Q: Which surface does this 72-residue minibinder cover on its target, the dUTP diphosphatase from Spiroplasma?
The target sequence is MLKPEILHFLAQQQRRLDDFIYKKKNIKFDSTISNKKIIAFFVELGEFINEEKSFKFWSQKPSSERSVLLEEYIDGIHFIVSIGNEVGYNFLEYPAATFNKNLSIEIIYFNIIQSLASYILDKTVFNYQNLLRDFLTISQAFDFTEEEIIGAYNKKNKINFNRQEENY
The starting design is QTPAEREENARALVKVLMRMLKYILRKMDEGEDPEEVEEERQIFKELLRDLIEEYADDPPLVEVLKEILAAV

In silico complex, binder last:
């Protein structure tokens, strides 16, 4: 499970990127932007699931390569951390979580969907923490190391900054 | 931020950066995809330079950041 200092680091980098985007695009933050981030997170969760492929009971195709899964996971991390910053979540206070190795991947996905729905209905720090915990379970289920996550995040963050600087 | 909170945040930051340093150096030593590792190294160096500028008002932290930058 990702440690609080890792989450705090990602949150700090995400805040720098988000602030840059808001300034560059002359965006005023409001509830519309908040809802769009939640929708984007949901889309990225779906893209991870689609590359993971276990739900496709009609197919014998294996999951996509680890690097593809990690990339889709990082896209989700980007949005969930951005949402946490928005709700004022203190990532250094993230509690240690026990990963249950007996959870099926379907239960992991269902838990995320349920906690996402709860957060949408009531955007509290408590409901955010439950959503974050449930989404971070994916990293344990696929043995994504903290180093892999930080490295992939930093690479994606650099790409995101470059794209914004190159926009007209 | 209290002085205690500022020091806790700095310790957390350094811990993460030290782990990234070790990870990059290991990949270099093991000869993993050298083009991709070089890109990762340069991205990490840019991050360190940005952090040095951001924390310019904290000389002890800046010294640690510069040591990490020199090591990567």
């Amino acid at each position: 499970m990702l440690k609080p200092e890792i989450l705090h680091f990602l949150a700090q980098q995400q805040r720098r990127l988000d602030d840059f985007i808001y300034k560059k695009k002359n965006i005023k933050f409001d509830s519309t932007i908040s809802n769009k981030k939640i929708i984007a997170f949901f889309v990225e969760l779906g893209e991870f699931i689609n590359e993971e492929k276990s739900f496709k009971f009609w197919s014998q195709k294996p999951s996509s390569e680890r690097s593809v899964l990690l990339e889709e996971y990082i896209d989700g991390i980007h949005f969930i951390v951005s949402i946490g910053n928005e709700v004022g979540y203190n990532f250094l206070e993230y509690p240690a979580a026990t990963f249950n190795k007996n959870l099926s991947i379907e239960i992991i996905y269902f838990n995320i969907i349920q906690s996402l729905a709860s957060y949408i209905l009531d955007k509290t720090v408590f409901n955010y923490q439950n959503l974050l915990r449930d989404f971070l379970t994916i990293s344990q289920a696929f043995d994504f190391t903290e180093e892999e996550i930080i490295g992939a995040y930093n690479k994606k963050n650099k790409i995101n900054f470059n794209r914004q600087e190159e926009n007209y | 931020q209290t002085p205690a909170e500022r020091e806790e945040n700095a310790r957390a930051l350094v811990k993460v950066l030290m782990r990234m340093l070790k990870y990059i150096l290991r990949k270099m030593d093991e000869g993993e995809d050298p083009e991709e590792v070089e890109e990762e190294r340069q991205i990490f160096k840019e991050l360190l330079r940005d952090l040095i500028e951001e924390y310019a008002d904290d000389p002890p932290l800046v010294e640690v950041l510069k040591e990490i930058l020199a090591a990567v």

A: Two binder helices lie across a mostly helical patch. The target's I6, F9 and I150 form a hydrophobic center, bordered by acidic E5, E146 and E147 and basic R16, K155 and K158. All structures and outcomes here are computed predictions, with no binding measured.

Q: Taking the start as the current lead, what does E46K/D50Q do?

A: Binder E46 and D50 form salt bridges with target K158 and R16. The variant is less likely to bind, by the model, and has no reliable placement. Removing both acids and facing lysine with lysine probably spoils the charge match.

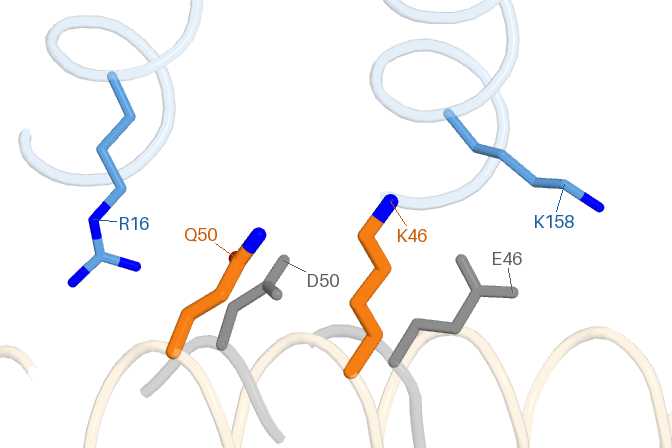
E46K/D50Q near target R16 and K158, with old side chains gray, new ones orange and target residues blue. Here and below, any dashes link polar atoms that lie close in one sampled model; only those that persist from model to model count as bonds in the text.

Q: What about N9S?

A: Binder N9 only grazes target H8 and L92. The swap is computed to be favorable and becomes the current lead. S9 hydrogen-bonds to target H8 and Q12, and binder Y55 gains a hydrogen bond to Q12. The short hydroxyl side chain seems to fit these polar partners better.

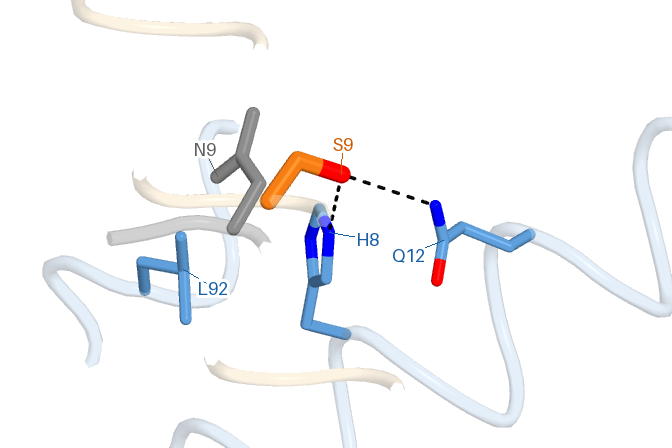
N9S beside target H8, Q12 and L92.

Q: And S9R/I43M/E46D?

A: Binder S9 holds those hydrogen bonds, I43 rests against target N154, K155 and K158, and E46 pairs with K158. The model makes this variant much less likely to bind and cannot place it confidently. Arginine may crowd the serine's site, but the swaps cannot be judged separately.

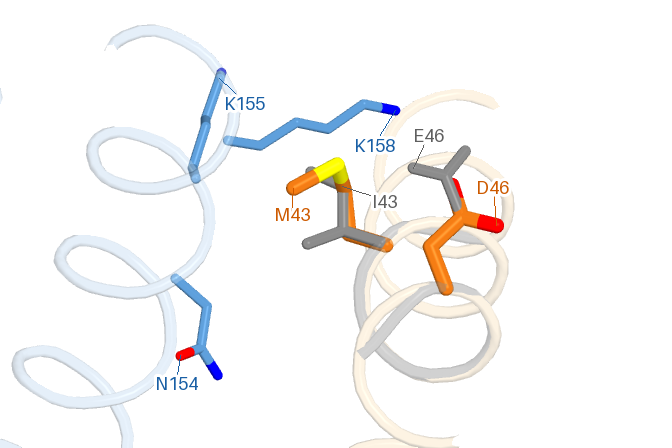
I43M and E46D overlaid on the lead's pose, near target N154, K155 and K158.

Q: How does A12I/K15Y/E54D fare?

A: Binder A12 touches target E5, K15 forms a salt bridge with E5, and E54 lies against target R16 in another bridge. Together the swaps are computed to be favorable, and all carry forward. I12 reaches target E5, H8 and L92, D54 keeps the bridge, and Y15 has no lasting partner. Binder V16 trades target E5 and I6 for I150, L17 meets target F9, and S9 now bonds to Q12 through backbone. Isoleucine's extra nonpolar surface may outweigh the lost E5 bridge, though no swap is isolated.

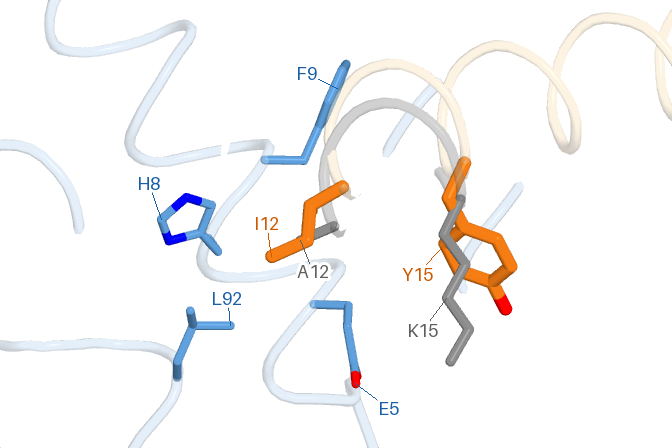
A12I and K15Y near target E5, H8, F9 and L92.

Q: What happens with V16M/R19I/L47F?

A: Binder V16 sits on target F9 and I150, R19 bridges to target E146 and E147, and L47 brushes F9 and nearby polar residues. This is computed to be strongly unfavorable, with no dependable binding position. Isoleucine cannot replace the salt bridges, and the other, larger residues may crowd the center.

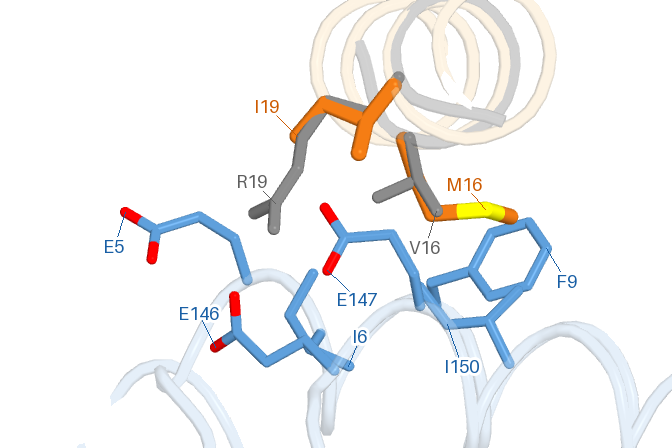
V16M and R19I overlaid on the lead's pose, near target F9, E146, E147 and I150.

Q: And Y23F/D50E/L51M?

A: Binder Y23 lies against target E147, while L51 leans on target R16, which D50 now only skims. By the model, binding becomes far less likely. F23 keeps its contact and E50 gains a bridge to target K158, but M51 leaves R16 and merely grazes F9 and Q13. Binder S9 loses Q12, L17 loses F9 and M20 loses E147. The new bridge apparently cannot offset this wider loosening.

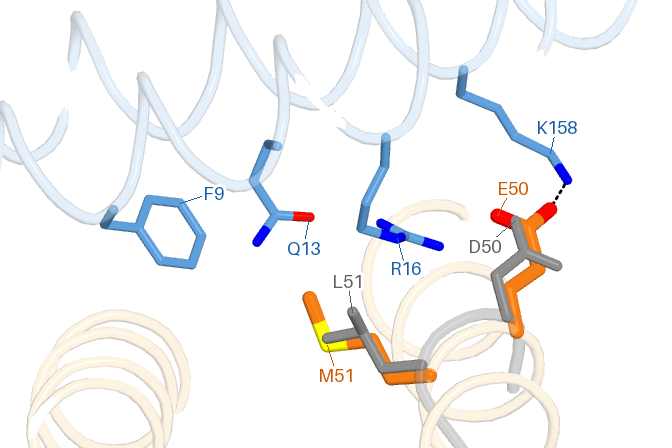
L51M and D50E near target F9, Q13, R16 and K158.

Q: What does E39W/I43W do?

A: Binder E39 pairs with target K155, and I43 nestles against N154 and K155. The variant is computed to be very unfavorable, and its placement is uncertain. The salt bridge is forfeited, and two indole rings may be too bulky here.

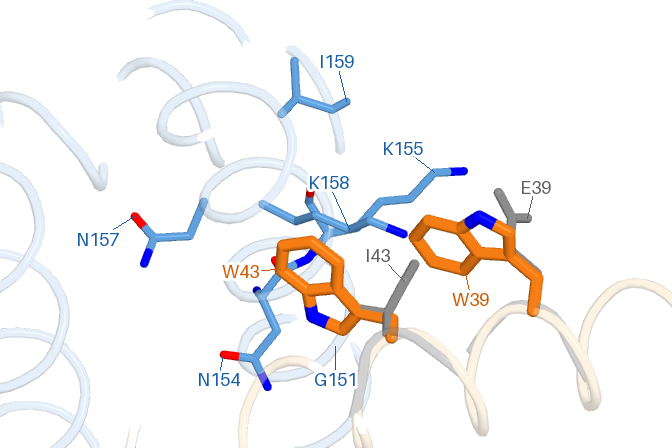
E39W and I43W overlaid on the lead's pose, near target N154, K155 and K158.

Q: What about E40R?

A: Binder E40 has no persistent contact with the target. The swap leaves the design much less likely to bind, by the model, with no trustworthy pose. Contacts do not explain this, though reversing a charge near the target's lysines could cause repulsion.

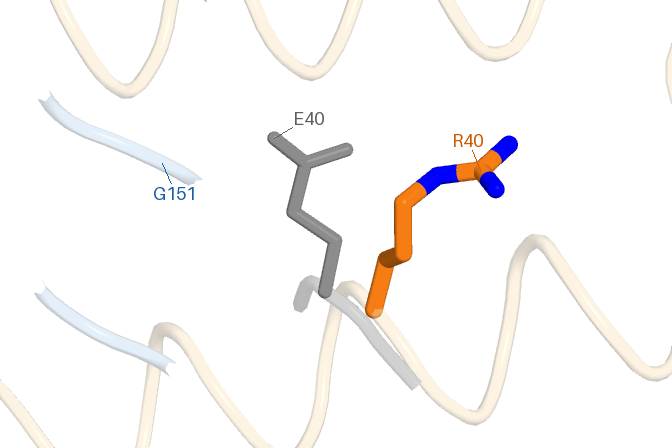
E40R overlaid on the lead's pose, near target G151.

Q: How about I12R/E46D?

A: Binder I12 contacts target E5, H8 and L92, and E46 both lies along and bridges to target K158. The pair is computed to be highly unfavorable. R12 loses H8 and forms no bridge with E5, while D46 keeps its bridge without the packing. Binder V16 regains target I6, but S9 loses its hydrogen bonds and E8 leaves L92. Arginine may unsettle this corner, though the shorter acid could also contribute.

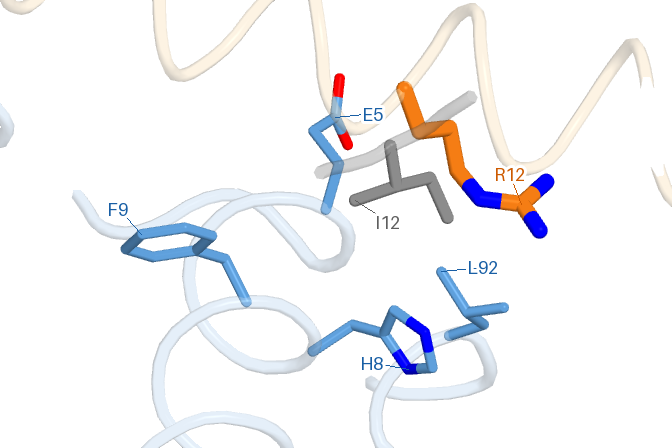
I12R near target E5, H8, F9 and L92.

Q: And V16S/Y23D/E40S?

A: Binder V16 covers target F9 and I150, Y23 rests on target E147, and E40 has no regular partner. The model finds binding far less likely and settles on no convincing arrangement. Serine offers the hydrophobic center little, and aspartate would face another acid, so either could be responsible.

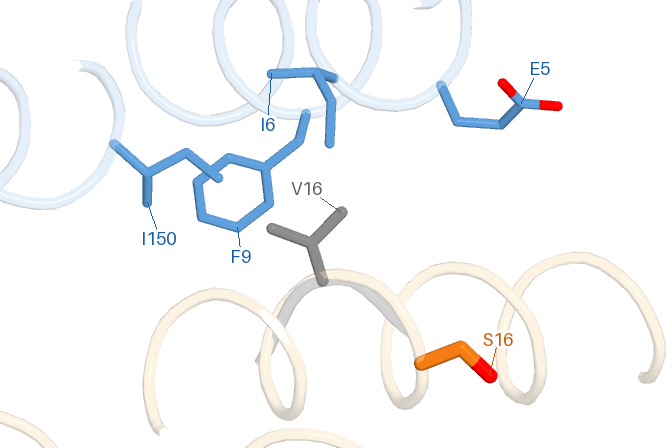
V16S overlaid on the lead's pose, near target E5, I6, F9 and I150.

Q: What comes of M20Q/M28R?

A: Binder M20 touches target E147 and I150, while M28 makes no consistent contact. This variant is more likely to bind, by the model, and becomes the current lead. Q20 stays on I150 and hydrogen-bonds to the backbone of E147, and binder V16 regains target I6. R28 also lacks a partner, so glutamine's hydrogen bond is the likelier cause, although the swaps come together.

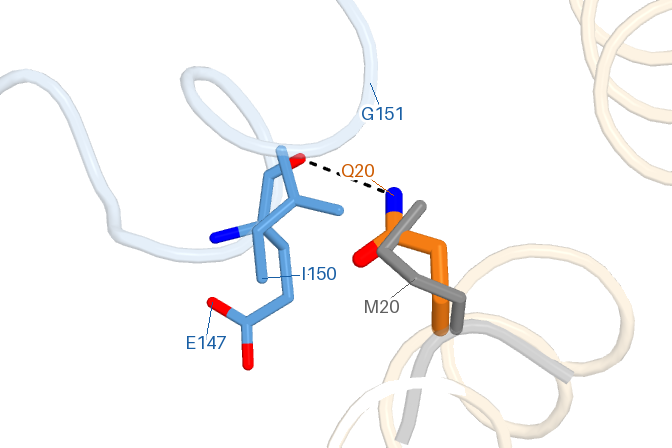
M20Q near target E147, I150 and G151.

Q: What about A10K/Q20F/E53K?

A: Binder Q20 has those contacts, while A10 and E53 have no stable ones. The combination is computed to be unfavorable. F20 lies on target I150 and G151 but cannot supply the hydrogen bond. That loss may matter, as may the added positive charge, although neither lysine finds a steady partner.

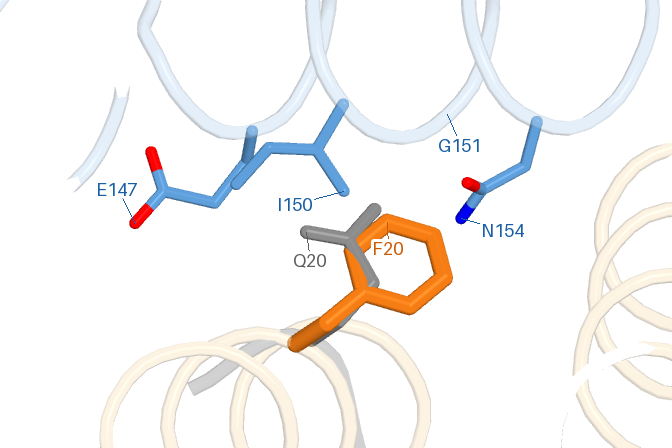
Q20F near target E147, I150, G151 and N154.

Q: And V16F?

A: Binder V16 sits among target I6, F9 and I150. Phenylalanine is computed to be sharply unfavorable. It keeps those neighbors and adds target E5, but binder I12 loses E5 and Q20 loses its hydrogen bond. The ring probably props the helix away, so touching more residues need not mean fitting better.

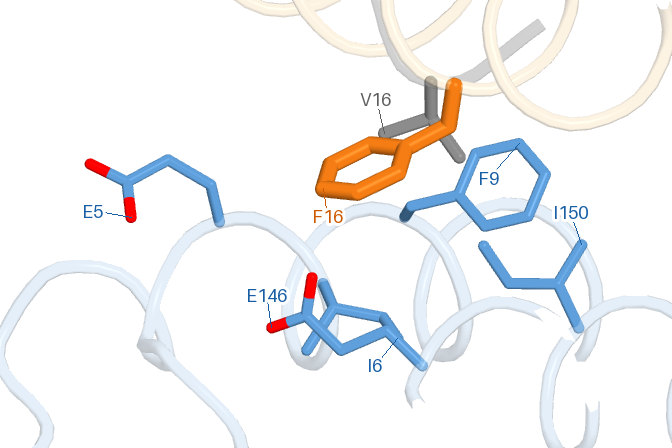
V16F among target E5, I6, F9, E146 and I150.

Q: How does S9E/D54E fare?

A: Binder S9 hydrogen-bonds to target H8 and, through backbone, to Q12, while D54 pairs with target R16. The model rates the variant less likely to bind. E9 bonds to both partners and E54 keeps the bridge, each adding packing. Binder Y15 and R19 gain packing too, but E46 loses its packing on K158 and L51 on R16. The longer side chains may shift the fit, though the contacts give no clear explanation.

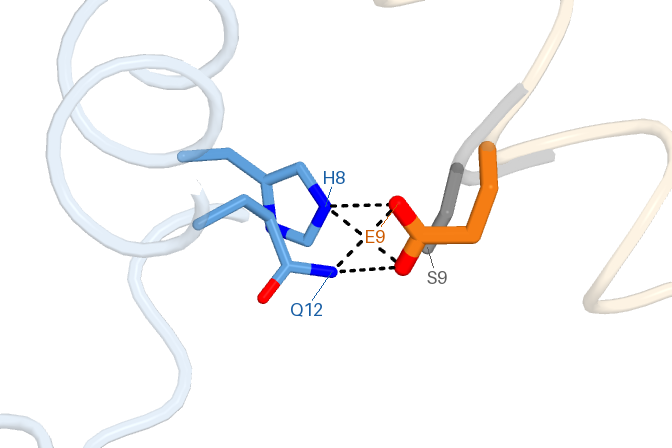
S9E beside target H8 and Q12.

Q: What does I12L do?

A: Binder I12 spans target E5, H8 and L92. The swap is computed to be unfavorable. L12 keeps only L92, and although binder Y15 picks up E5, S9 loses Q12 and V16 loses I150. These side chains are isomers, so isoleucine's branch near the backbone probably suits the site's shape better.

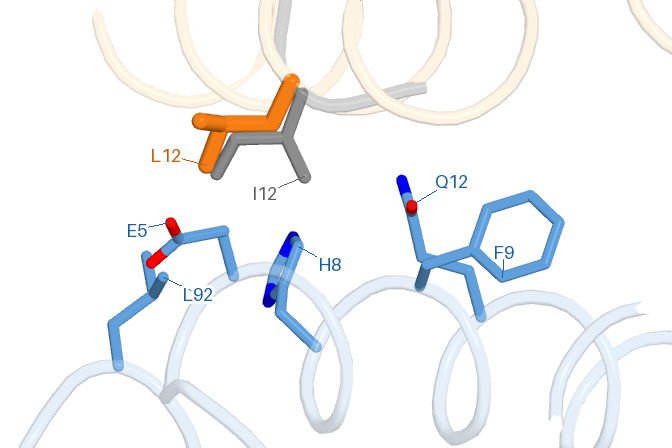
I12L near target E5, H8, F9, Q12 and L92.

Q: And Y55E?

A: Binder Y55 by now only brushes target Q12. The swap is computed to be roughly neutral, and the current lead stays. E55 makes no lasting contact, suggesting that this position contributes little.

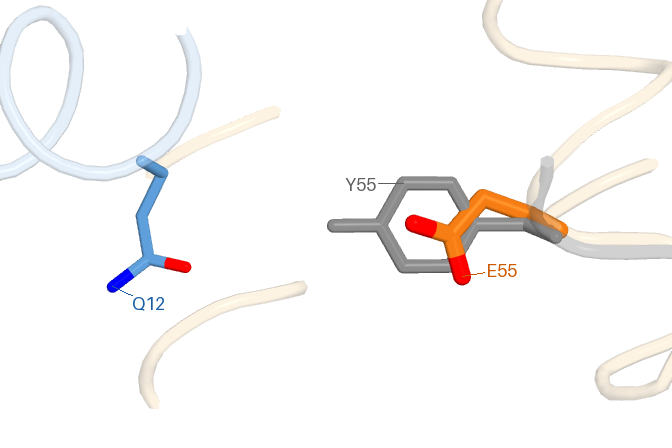
Y55E near target Q12.

Q: Which design comes out best overall?

A: The one carrying N9S/A12I/K15Y/M20Q/M28R/E54D. By the model, it is far more likely to bind than the start, and its interface is predicted with confidence.
Its sequence is QTPAEREESARILVYVLMRQLKYILRKRDEGEDPEEVEEERQIFKELLRDLIEDYADDPPLVEVLKEILAAV

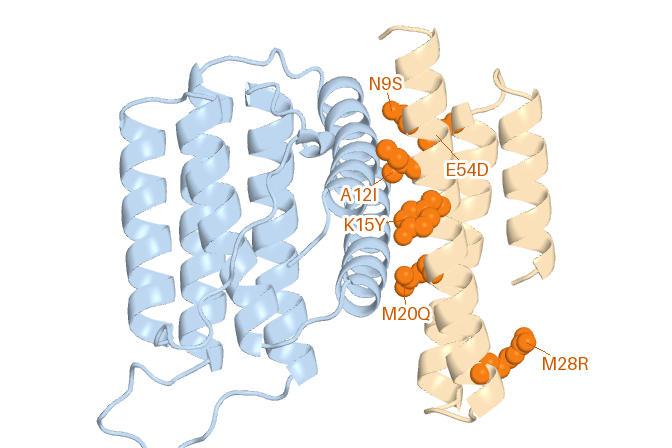
The final complex, with the target pale blue, the binder pale orange and side chains that differ from the start as orange spheres.

Q: What does this target want from a binder?

A: The predictions favor a snug hydrophobic center: binder V16 against target I6, F9 and I150, L13 and L17 on F9, and I12 against E5, H8 and L92. Beside it they favor a small hydrogen-bonding residue at binder position 9 and, less certainly, glutamine at 20 reaching the backbone of target E147.

At the rim, the preferred design matches charges: binder R19 with target E146 and E147, E39 with K155, E46 with K158, and D54 with R16. Binder Y23, I43 and L51 add packing there. Support for these rim positions comes only from combined swaps.

The predictions argue against a bulky ring at binder position 16, leucine at 12, arginine at 40, and combinations that strip away the rim's charge pairs.